# Reading a Binder Interface, One Mutation at a Time

The target is a NUDIX domain-containing protein.

Target sequence: MSDHRLPPPGTVVRRTTARVLPVRPDGRVLLLHGWDPLKPQTPYWFTIGGGVEAGETVVQAASRELREEVGVHLPIESLGTPVATNTIEYEWGGCLVIQHQTFFAAAVEGVDVTFANQEQLELETISAHGWWYGDDLEATGQAAHVTIPGLLRQAADAITLRRAS

Starting binder, a minibinder of 88 residues: GIKIEVSADKDDKIRVELTATETDDRGNESVVQMKMAAKSLEELFERLDEFVDYFKYMVPNLSEEQVAAIKKELSDRIKVVWAEIKAR

Computed backbone of the complex, before any changes:
């Protein structure tokens, strides 16, 4: 946990990740709020998710990350099929990250989000979240990646279709 | 809105929690929560200013007056919880 806060600057990091976009009934999507340790003045909004581990499928990783990051337990079946995949490049902690991503949308009700996986209460870690429409997030300029507002719209649309079925 | 919580756990550690919950004029909601804990009053007060200043970074539009009020309220509540622990 603390041993992996900052990889050495100049490192190229390649990741395969699973992401979850929880959508509540009004169409807003849950995001986490964070910061790059080397750019603490520029907080940003990013998707729930993380690396796919050895021995798990991408949907299993999505379910695990949802539980670990926000304390939400959903059956794997409720995640459905992916709403999007992409590969992005971004800088974080002085590193270039090249990240293959698979996104799942999940219908959630007005449940309390729990910060159950807070690692430390020292100044190096924080827990934060928010519920956003994609257009509103885009207007803030605080999405961690330019693709995120569009992904929120895709997730909300997918859940609207699932609920209408 | 800002919520300040100070409590003692079963090991007599004092736990401090700051929570900011905001709703913008379009209805988008955000929550920032920061926590710390220590067994000594000295350690808590050594870190209090930095803890609240970092909370300010994460919560837009906190004024210097609000930051000072949060620091004072935390200090007062920490002292109350400490006195309760010592009375046990």
């Amino acid at each position: 946990m603390s041993d992996h806060r900052l990889p050495p600057p100049g490192t190229v990091v390649r990741r395969t990740t699973a992401r979850v976009l929880p959508v509540r009934p009004d169409g807003r999507v849950l995001l986490l709020h964070g910061w790059d340790p080397l750019k603490p003045q520029t907080p940003y909004w990013f998707t729930i998710g993380g690396g796919v581990e050895a021995g798990e499928t991408v949907v299993q990783a999505a379910s695990r990350e949802l539980r670990e990051e926000v304390g939400v337990h959903l059956p794997i079946e409720s995640l459905g099929t992916p709403v999007a995949t992409n590969t992005i490049e971004y800088e974080w902690g002085g590193c270039l990250v090249i990240q293959h991503q698979t996104f799942f949308a999940a219908a959630v009700e007005g449940v309390d989000v729990t910060f159950a996986n807070q690692e430390q209460l020292e100044l190096e870690t924080i827990s934060a979240h928010g519920w956003w429409y994609g257009d509103d997030l885009e207007a803030t300029g605080q999405a961690a990646h330019v693709t995120i507002p569009g992904l929120l719209r895709q997730a909300a649309d997918a859940i609207t279709l699932r609920r209408a079925s | 809105g800002i919520k300040i919580e100070v409590s003692a756990d079963k090991d007599d550690k004092i736990r401090v929690e700051l929570t900011a919950t905001e709703t913008d004029d379009r209805g988008n909601e955000s929550v920032v929560q920061m926590k710390m804990a220590a067994k000594s009053l000295e350690e808590l007060f050594e870190r209090l200013d930095e803890f609240v200043d970092y909370f300010k970074y994460m919560v837009p539009n906190l004024s210097e007056e609000q930051v000072a009020a949060i620091k004072k309220e935390l200090s007062d509540r920490i002292k109350v919880v400490w006195a309760e622990i010592k009375a046990r």

Nothing here was measured: the structures and the effects on binding are all computed predictions.

## Strand 3 and helix 1

Step 1 makes the mutations Gln33Glu/Met36Gln, both in the binder's strand 3. Together they are predicted to weaken binding, so the starting design remains the template. In that template, Gln33 pairs backbone to backbone with the target's Ser127, while Met36 has no lasting contact with the target. The variant is not placed reliably, so its new contacts cannot be read. One plausible reason is that Glu33 adds a negative charge with no basic partner evident beside Ser127. The pair was tested together, so the blame cannot be divided.

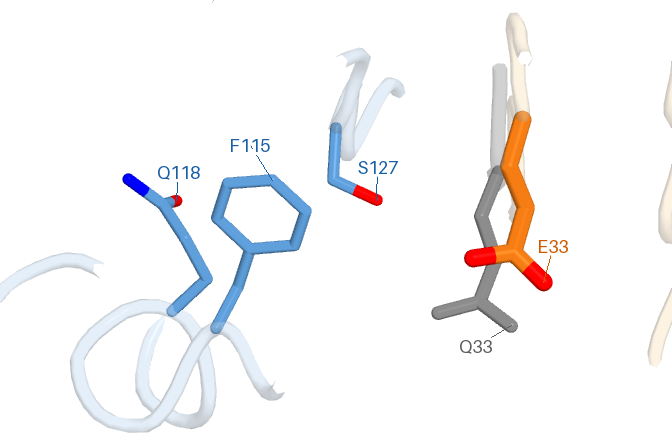
Close-up of Gln33Glu, with the old side chain in gray, the new one in orange and the target's Phe115, Gln118 and Ser127 in blue. Throughout, dashed lines are the polar contacts of just the one model drawn; some don't hold up in repeat predictions, and the text doesn't count them.

Step 2 makes the mutations Lys35Arg/Tyr54Arg, one in strand 3 and one in helix 1. This pair is predicted to strengthen binding and becomes the new template. Lys35 lay against the target's Gln118; Arg35 instead shares a backbone-to-backbone hydrogen bond with the target's Thr125. Tyr54 rested on the target's Ile126, whereas Arg54 forms a salt bridge with the target's Glu124. Elsewhere, the binder's Lys13 gains a salt bridge with the target's Glu122. The likely theme is charge, with basic binder side chains meeting an acidic patch, though the two mutations are not separated.

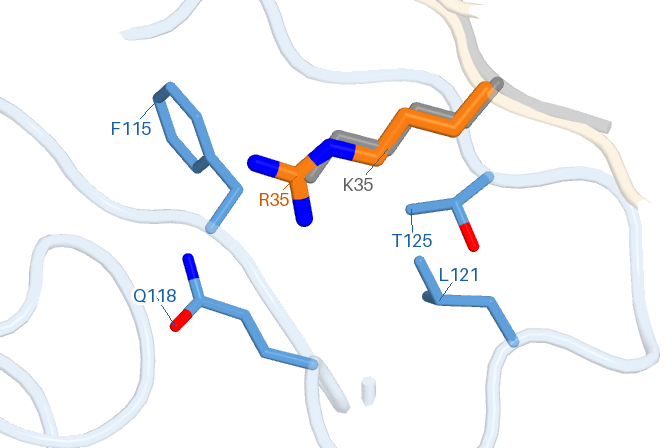
Close-up of Lys35Arg, with the target's Phe115, Gln118, Leu121 and Thr125.

## The loop and the start of strand 3

Step 3 makes the mutations Arg26Leu/Ser30Pro, the first in the loop before strand 3 and the second within the strand. The result is predicted to weaken binding, and the template stays as it was. Arg26 holds the target's Asp136 in a salt bridge, and its backbone hydrogen-bonds to the target's Arg28. Leu26 has no charge to offer Asp136 and sits against the target's Pro25 instead. Ser30 touches the target's Trp45; Pro30 makes a backbone hydrogen bond to the target's Arg24. Losing the salt bridge is a reasonable suspect, but the whole binder also settles in a different pose, which blurs any residue-by-residue account.

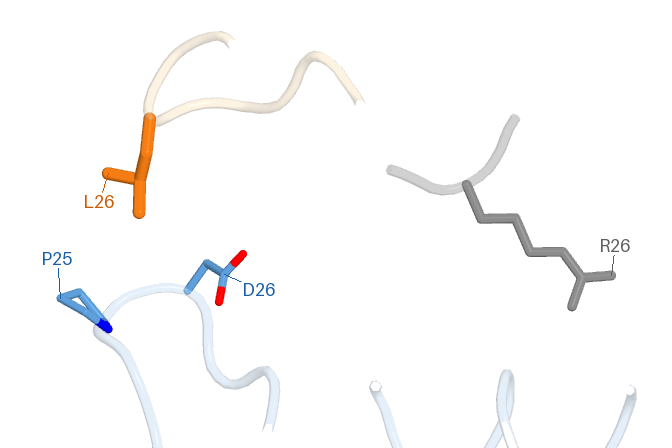
Close-up of Arg26Leu, with the old binder laid onto the new pose and the target's Pro25 and Asp26.

Step 4 makes the mutations Asn28Trp/Arg47Ala, at the start of strand 3 and in helix 1. Binding is predicted to weaken greatly, and the template is kept. Asn28 is a busy residue: it hydrogen-bonds to the target's Arg28 and Asp136, reaches the backbone of the target's Tyr133 and lies against the target's Trp132. Arg47 makes only a marginal contact with the target's Glu124. No dependable pose emerges for the variant. Trp is much larger than Asn and lacks its amide group, so it probably cannot replace that polar network, although Arg47Ala may contribute too.

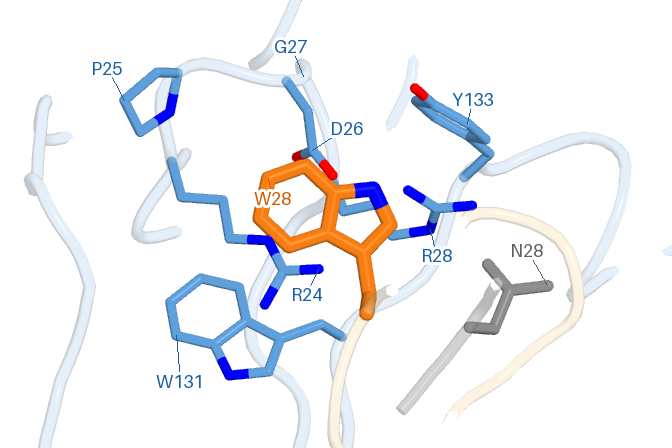
Close-up of Asn28Trp, with the variant laid onto the earlier design's pose and the target's Arg24, Pro25, Asp26, Gly27, Arg28, Trp131 and Tyr133.

## Along strand 3 and across to helix 1

Step 5 makes the mutations Glu5Ser/Gln33Leu, in strand 1 and strand 3. The combination is predicted to strengthen binding, and it replaces the template. Position 5 has no lasting contact with the target before or after. Leu33 keeps the backbone pairing with the target's Ser127 that Gln33 had, so the change of side chain leaves that link intact. Around it, Arg47 gains a hydrogen bond to the backbone of the target's Leu123 and Arg54 now also lies against Ile126, while Lys13 loses its salt bridge with Glu122. These gains and losses do not clearly account for the improvement, nor show which mutation matters.

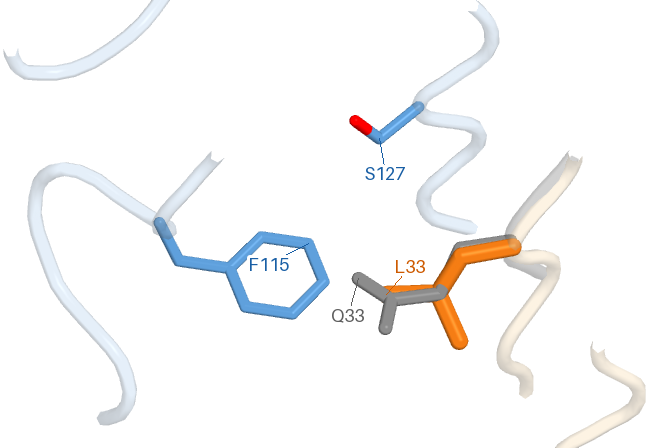
Close-up of Gln33Leu, with the target's Phe115 and Ser127.

Step 6 makes the mutations Gly27Thr/Arg35Asn, near the two ends of the binder's strand 3. They are predicted to weaken binding by a large margin, so the template does not change. Gly27 gives a backbone hydrogen bond to the target's Arg28, and Arg35 pairs through its backbone with the target's Thr125. The model finds no trustworthy placement for the variant, leaving both new residues without readable contacts. Asn35 removes a positive charge and Thr27 adds bulk where Gly had no side chain; either could be responsible.

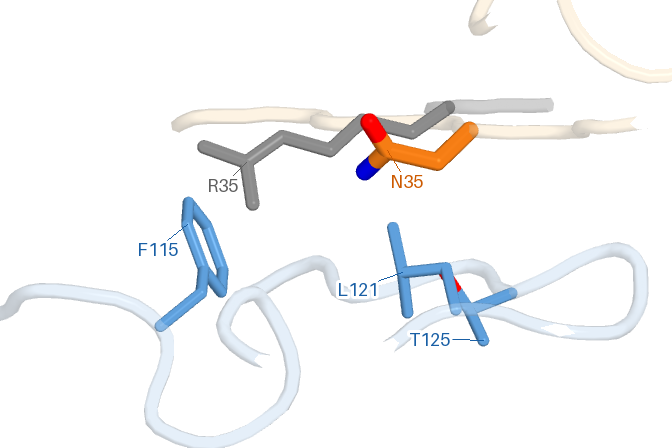
Close-up of Arg35Asn, with the target's Phe115, Leu121 and Thr125.

Step 7 makes the mutations Glu29Leu/Val31Ala/Tyr57Ile, two in strand 3 and one in helix 1. The trio is predicted to strengthen binding, and the template now carries all three. Leu29 gives up Glu29's salt bridge with the target's Arg24 but keeps the backbone pairing with the target's Trp131. Ala31 likewise keeps its backbone pairing with the target's His129, though the side-chain contact is gone. In the helix, Tyr57 touched the target's Pro40 and Gln41; Ile57 touches Gln41 and Pro43. Arg54 trades its salt bridge with Glu124 for contact with Pro40, including a hydrogen bond to that residue's backbone. Nonpolar Ile57 plausibly suits Pro43, but the trio's separate contributions remain unknown.

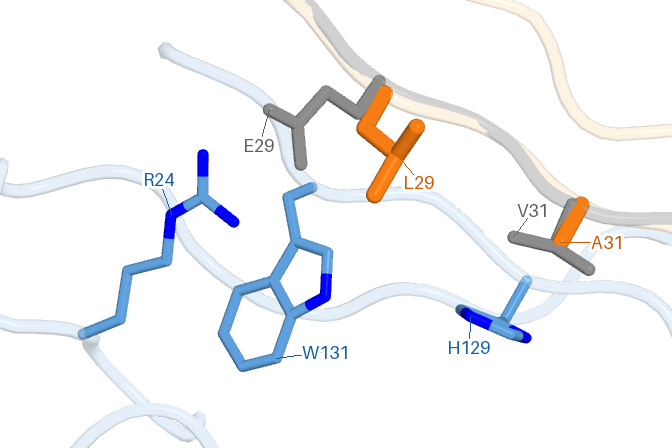
Close-up of Glu29Leu and Val31Ala, with the target's Arg24, His129 and Trp131.

## The end of strand 3 and the face of helix 1

Step 8 makes the mutations Arg35Trp/Glu43Val, in strand 3 and helix 1. Binding is predicted to be far weaker, which leaves the template in place. Arg35 pairs backbone to backbone with the target's Thr125, and Glu43 has no lasting contact with the target. The variant's pose is too uncertain to say what Trp35 touches. Exchanging a flexible, charged side chain for a bulky aromatic one may disturb this stretch, but Glu43Val travels with it.

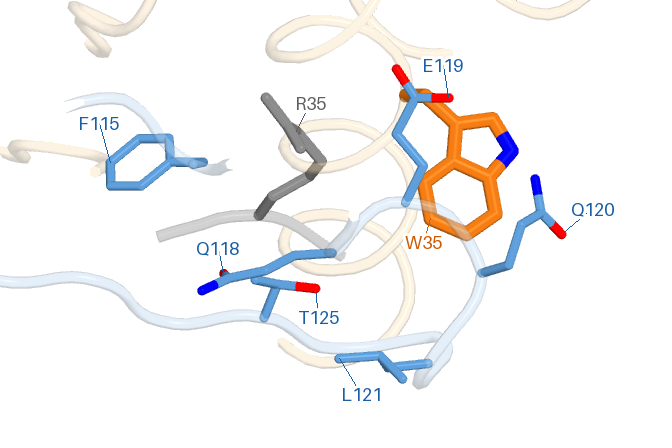
Close-up of Arg35Trp, with the variant laid onto the earlier design's pose and the target's Phe115, Gln118, Glu119, Gln120, Leu121 and Thr125.

Step 9 makes the mutations Glu43Leu/Arg54Asn, both in helix 1. This variant is predicted to weaken binding severely, and the template stands. Arg54 lies against the target's Trp35, Pro40 and Ile126, and its side chain hydrogen-bonds to the backbone of Pro40. Asn is shorter and uncharged, so it probably cannot span the same contacts. No reliable pose is available to check this, and Glu43Leu could also play a part.

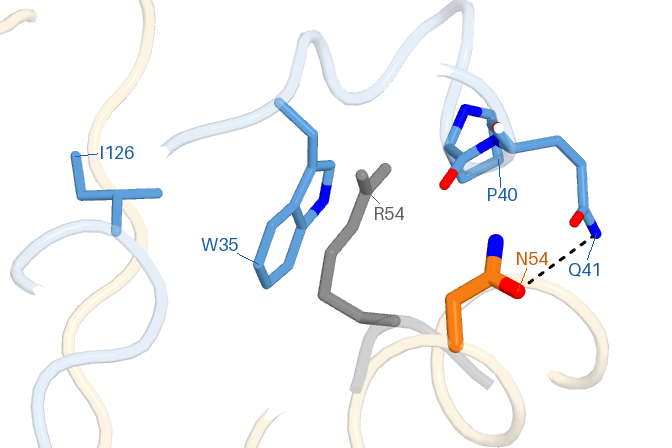
Close-up of Arg54Asn, with the target's Trp35, Pro40, Gln41 and Ile126.

Step 10 makes a single mutation, Phe55Leu, in helix 1. It is predicted to strengthen binding and joins the template. Neither Phe55 nor Leu55 has a lasting contact with the target, so the interface does not explain the gain. An effect within the binder itself is possible, but the contacts cannot confirm it.

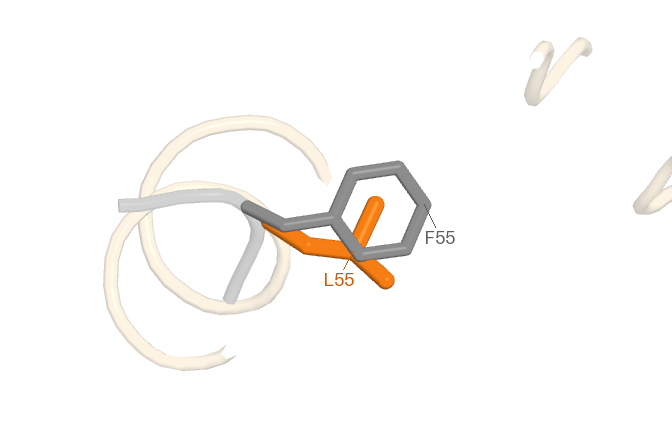
Close-up of Phe55Leu, with no target residue close enough to be drawn.

## Strand 2, strand 3 and helix 1

Step 11 makes the mutations Asp24Met/Leu29Met/Glu43Arg, in strand 2, strand 3 and helix 1. Together they are predicted to weaken binding a great deal, and the template is unchanged. Asp24 only grazes the target's Trp132, Leu29 pairs through its backbone with Trp131, and Glu43 has no lasting contact. Leu to Met is a mild change between nonpolar side chains, while the other two alter charge. With no dependable pose and three mutations at once, the cause stays open.

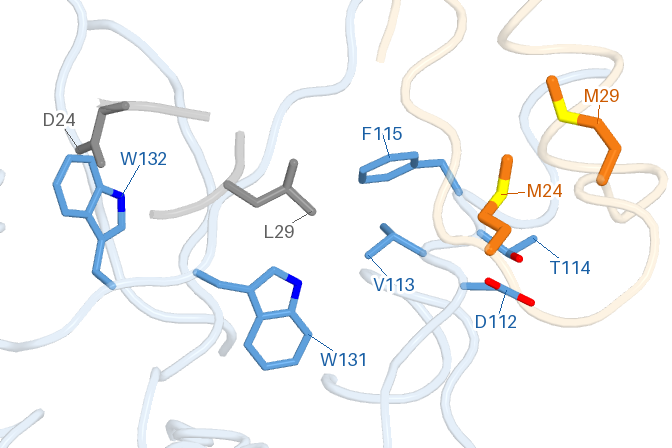
Close-up of Leu29Met and Asp24Met, with the variant laid onto the earlier design's pose and the target's Asp112, Val113, Thr114, Phe115, Trp131 and Trp132.

Step 12 makes the mutations Glu43Lys/Phe45Leu/Ile57Asn, all in helix 1. The outcome is a large predicted weakening of binding, and the template holds. Only Ile57 has lasting contacts to lose, with the target's Gln41 and Pro43. Asn57 puts a polar amide where a nonpolar side chain met Pro43, which may be unfavorable. The variant has no clear pose, and this trio alone does not settle which mutation does the harm.

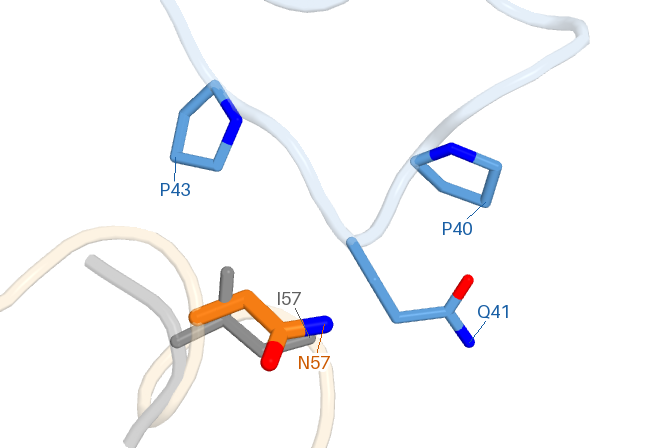
Close-up of Ile57Asn, with the target's Pro40, Gln41 and Pro43.

Step 13 makes the mutations Leu29Glu/Arg35Lys/Ile57Asn, across strand 3 and helix 1. Again binding is predicted to weaken strongly, and the template is retained. Here the contacts can be read. Glu29 forms a salt bridge with the target's Arg24 and keeps the pairing with Trp131; Lys35 keeps the pairing with Thr125. Asn57 hydrogen-bonds to the backbone of Pro40 but no longer touches Pro43, and Arg54 loses its contacts with Pro40. The added polar contacts evidently do not make up for whatever is lost.

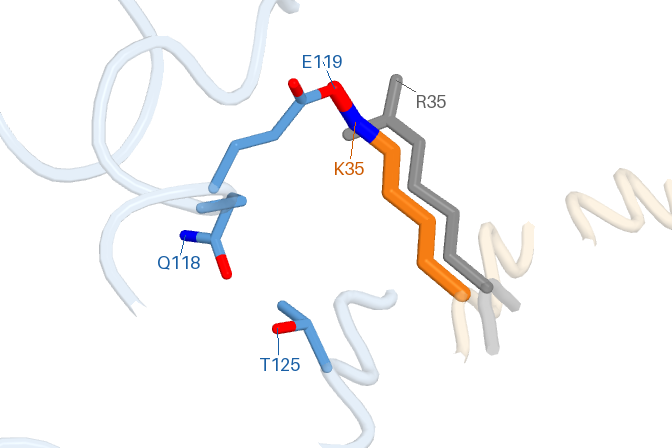
Close-up of Arg35Lys, with the target's Gln118, Glu119 and Thr125.

Step 14 makes the lone mutation Met34Lys, in the middle of strand 3. It is predicted to weaken binding drastically, so Met34 stays in the template. Met34 lies against the target's Ile126, one nonpolar side chain against another. Lys34 brings a positive charge to that spot, a likely mismatch, although the variant's own pose is unclear.

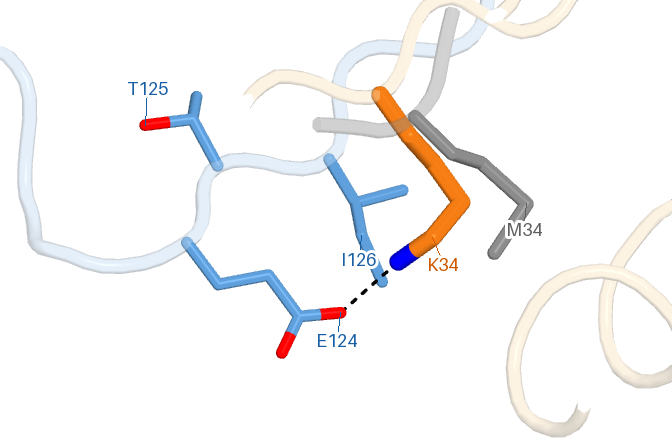
Close-up of Met34Lys, with the target's Glu124, Thr125 and Ile126.

## Helix 2, helix 1 and strand 3

Step 15 makes the mutation Val67Leu, in helix 2. Binding is predicted to stay about the same, and the template keeps Val67. Neither side chain has a lasting contact with the target, and both are nonpolar, which fits the flat result.

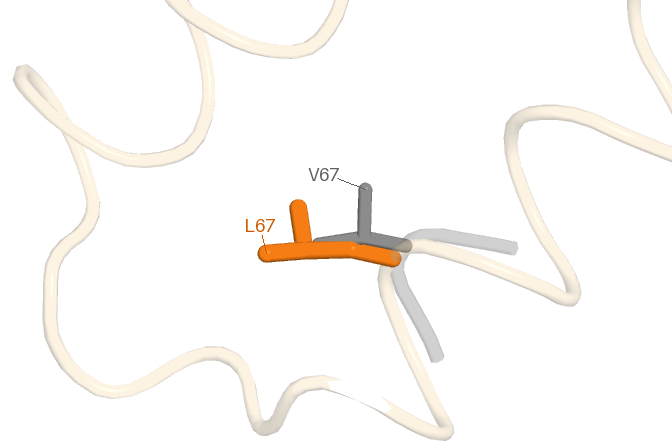
Close-up of Val67Leu, with no target residue close enough to be drawn.

Step 16 makes the mutation Ile57Asn on its own, in helix 1. It is predicted to weaken binding greatly, and the template keeps Ile57. This isolates a change already seen in steps 12 and 13: by itself, it is enough to cause a large loss. A polar side chain appears to be a poor substitute for Ile beside Pro43, even though Asn57 could reach the backbone of Pro40 in step 13.

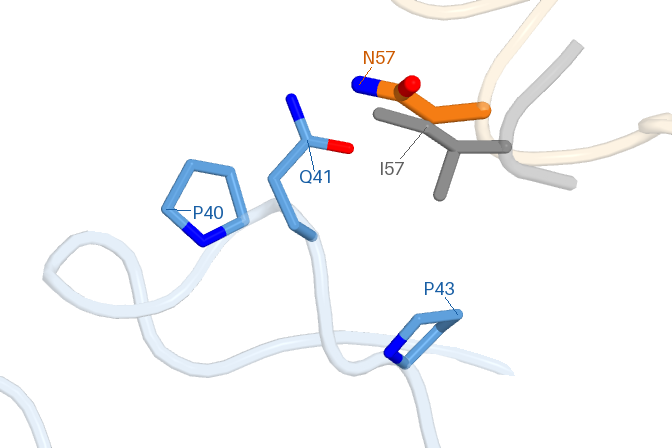
Close-up of Ile57Asn, with the target's Pro40, Gln41 and Pro43.

Step 17 makes the mutation Arg35Lys alone, in strand 3. Binding is predicted to be essentially unchanged, and the template keeps Arg35. Both residues are positively charged, and both pair backbone to backbone with the target's Thr125, so their near equivalence makes sense. It also suggests that Arg35Lys was not the main problem in step 13.

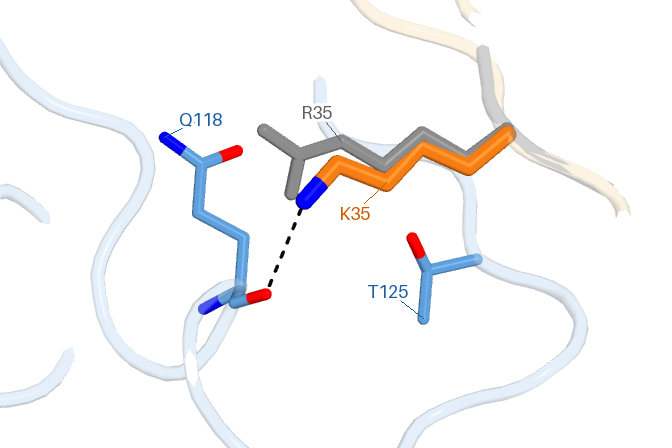
Close-up of Arg35Lys, with the target's Gln118 and Thr125.

The overall best is the template set in step 10, predicted to bind far more strongly than the starting design.

Final sequence: GIKISVSADKDDKIRVELTATETDDRGNLSAVLMRMAAKSLEELFERLDEFVDRLKIMVPNLSEEQVAAIKKELSDRIKVVWAEIKAR

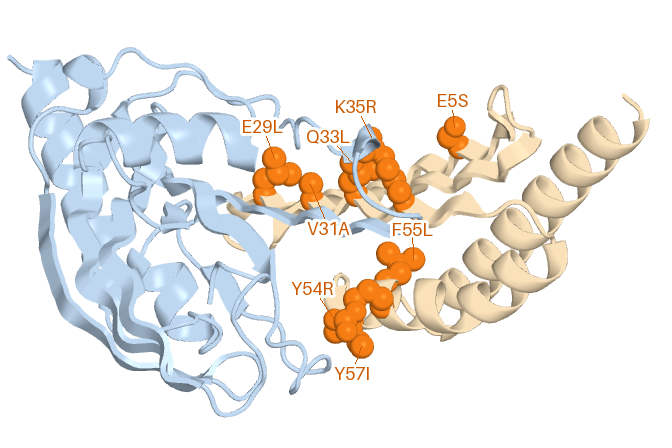
The whole final complex, with the target in pale blue, the binder in pale orange and the side chains that differ from the start as orange spheres.

## What this target wants from a binder

The predictions favor a binder strand that pairs with the target's strand from Leu123 to Trp131. Binder positions 29, 31, 33, 35 and 37 carry that backbone pairing. Leu29, Ala31 and Leu33 arrived in improving groups, so small or nonpolar side chains are compatible there, but their individual value is unproven.

Between them, position 34 needs a nonpolar side chain against Ile126; Lys alone is predicted to be very costly. Position 57 favors nonpolar Ile beside Gln41 and Pro43, and Asn alone is strongly disfavored. At position 35, Arg and Lys serve about equally well, while Asn and Trp appeared only in failing pairs.

At the loop end, the evidence leans toward keeping Arg26 for Asp136, Gly27 for its backbone bond to Arg28, and Asn28 for its polar network. Arg54 seems useful for reaching Trp35, Pro40 and Ile126. Each of these four was tested only alongside another mutation, so the advice is provisional.

Two cautions remain. An added salt bridge is no guarantee: Glu29 regains one with Arg24 in step 13, yet that variant is still predicted to be much weaker. And Phe55Leu shows that a position away from the target can matter for reasons the contacts do not reveal.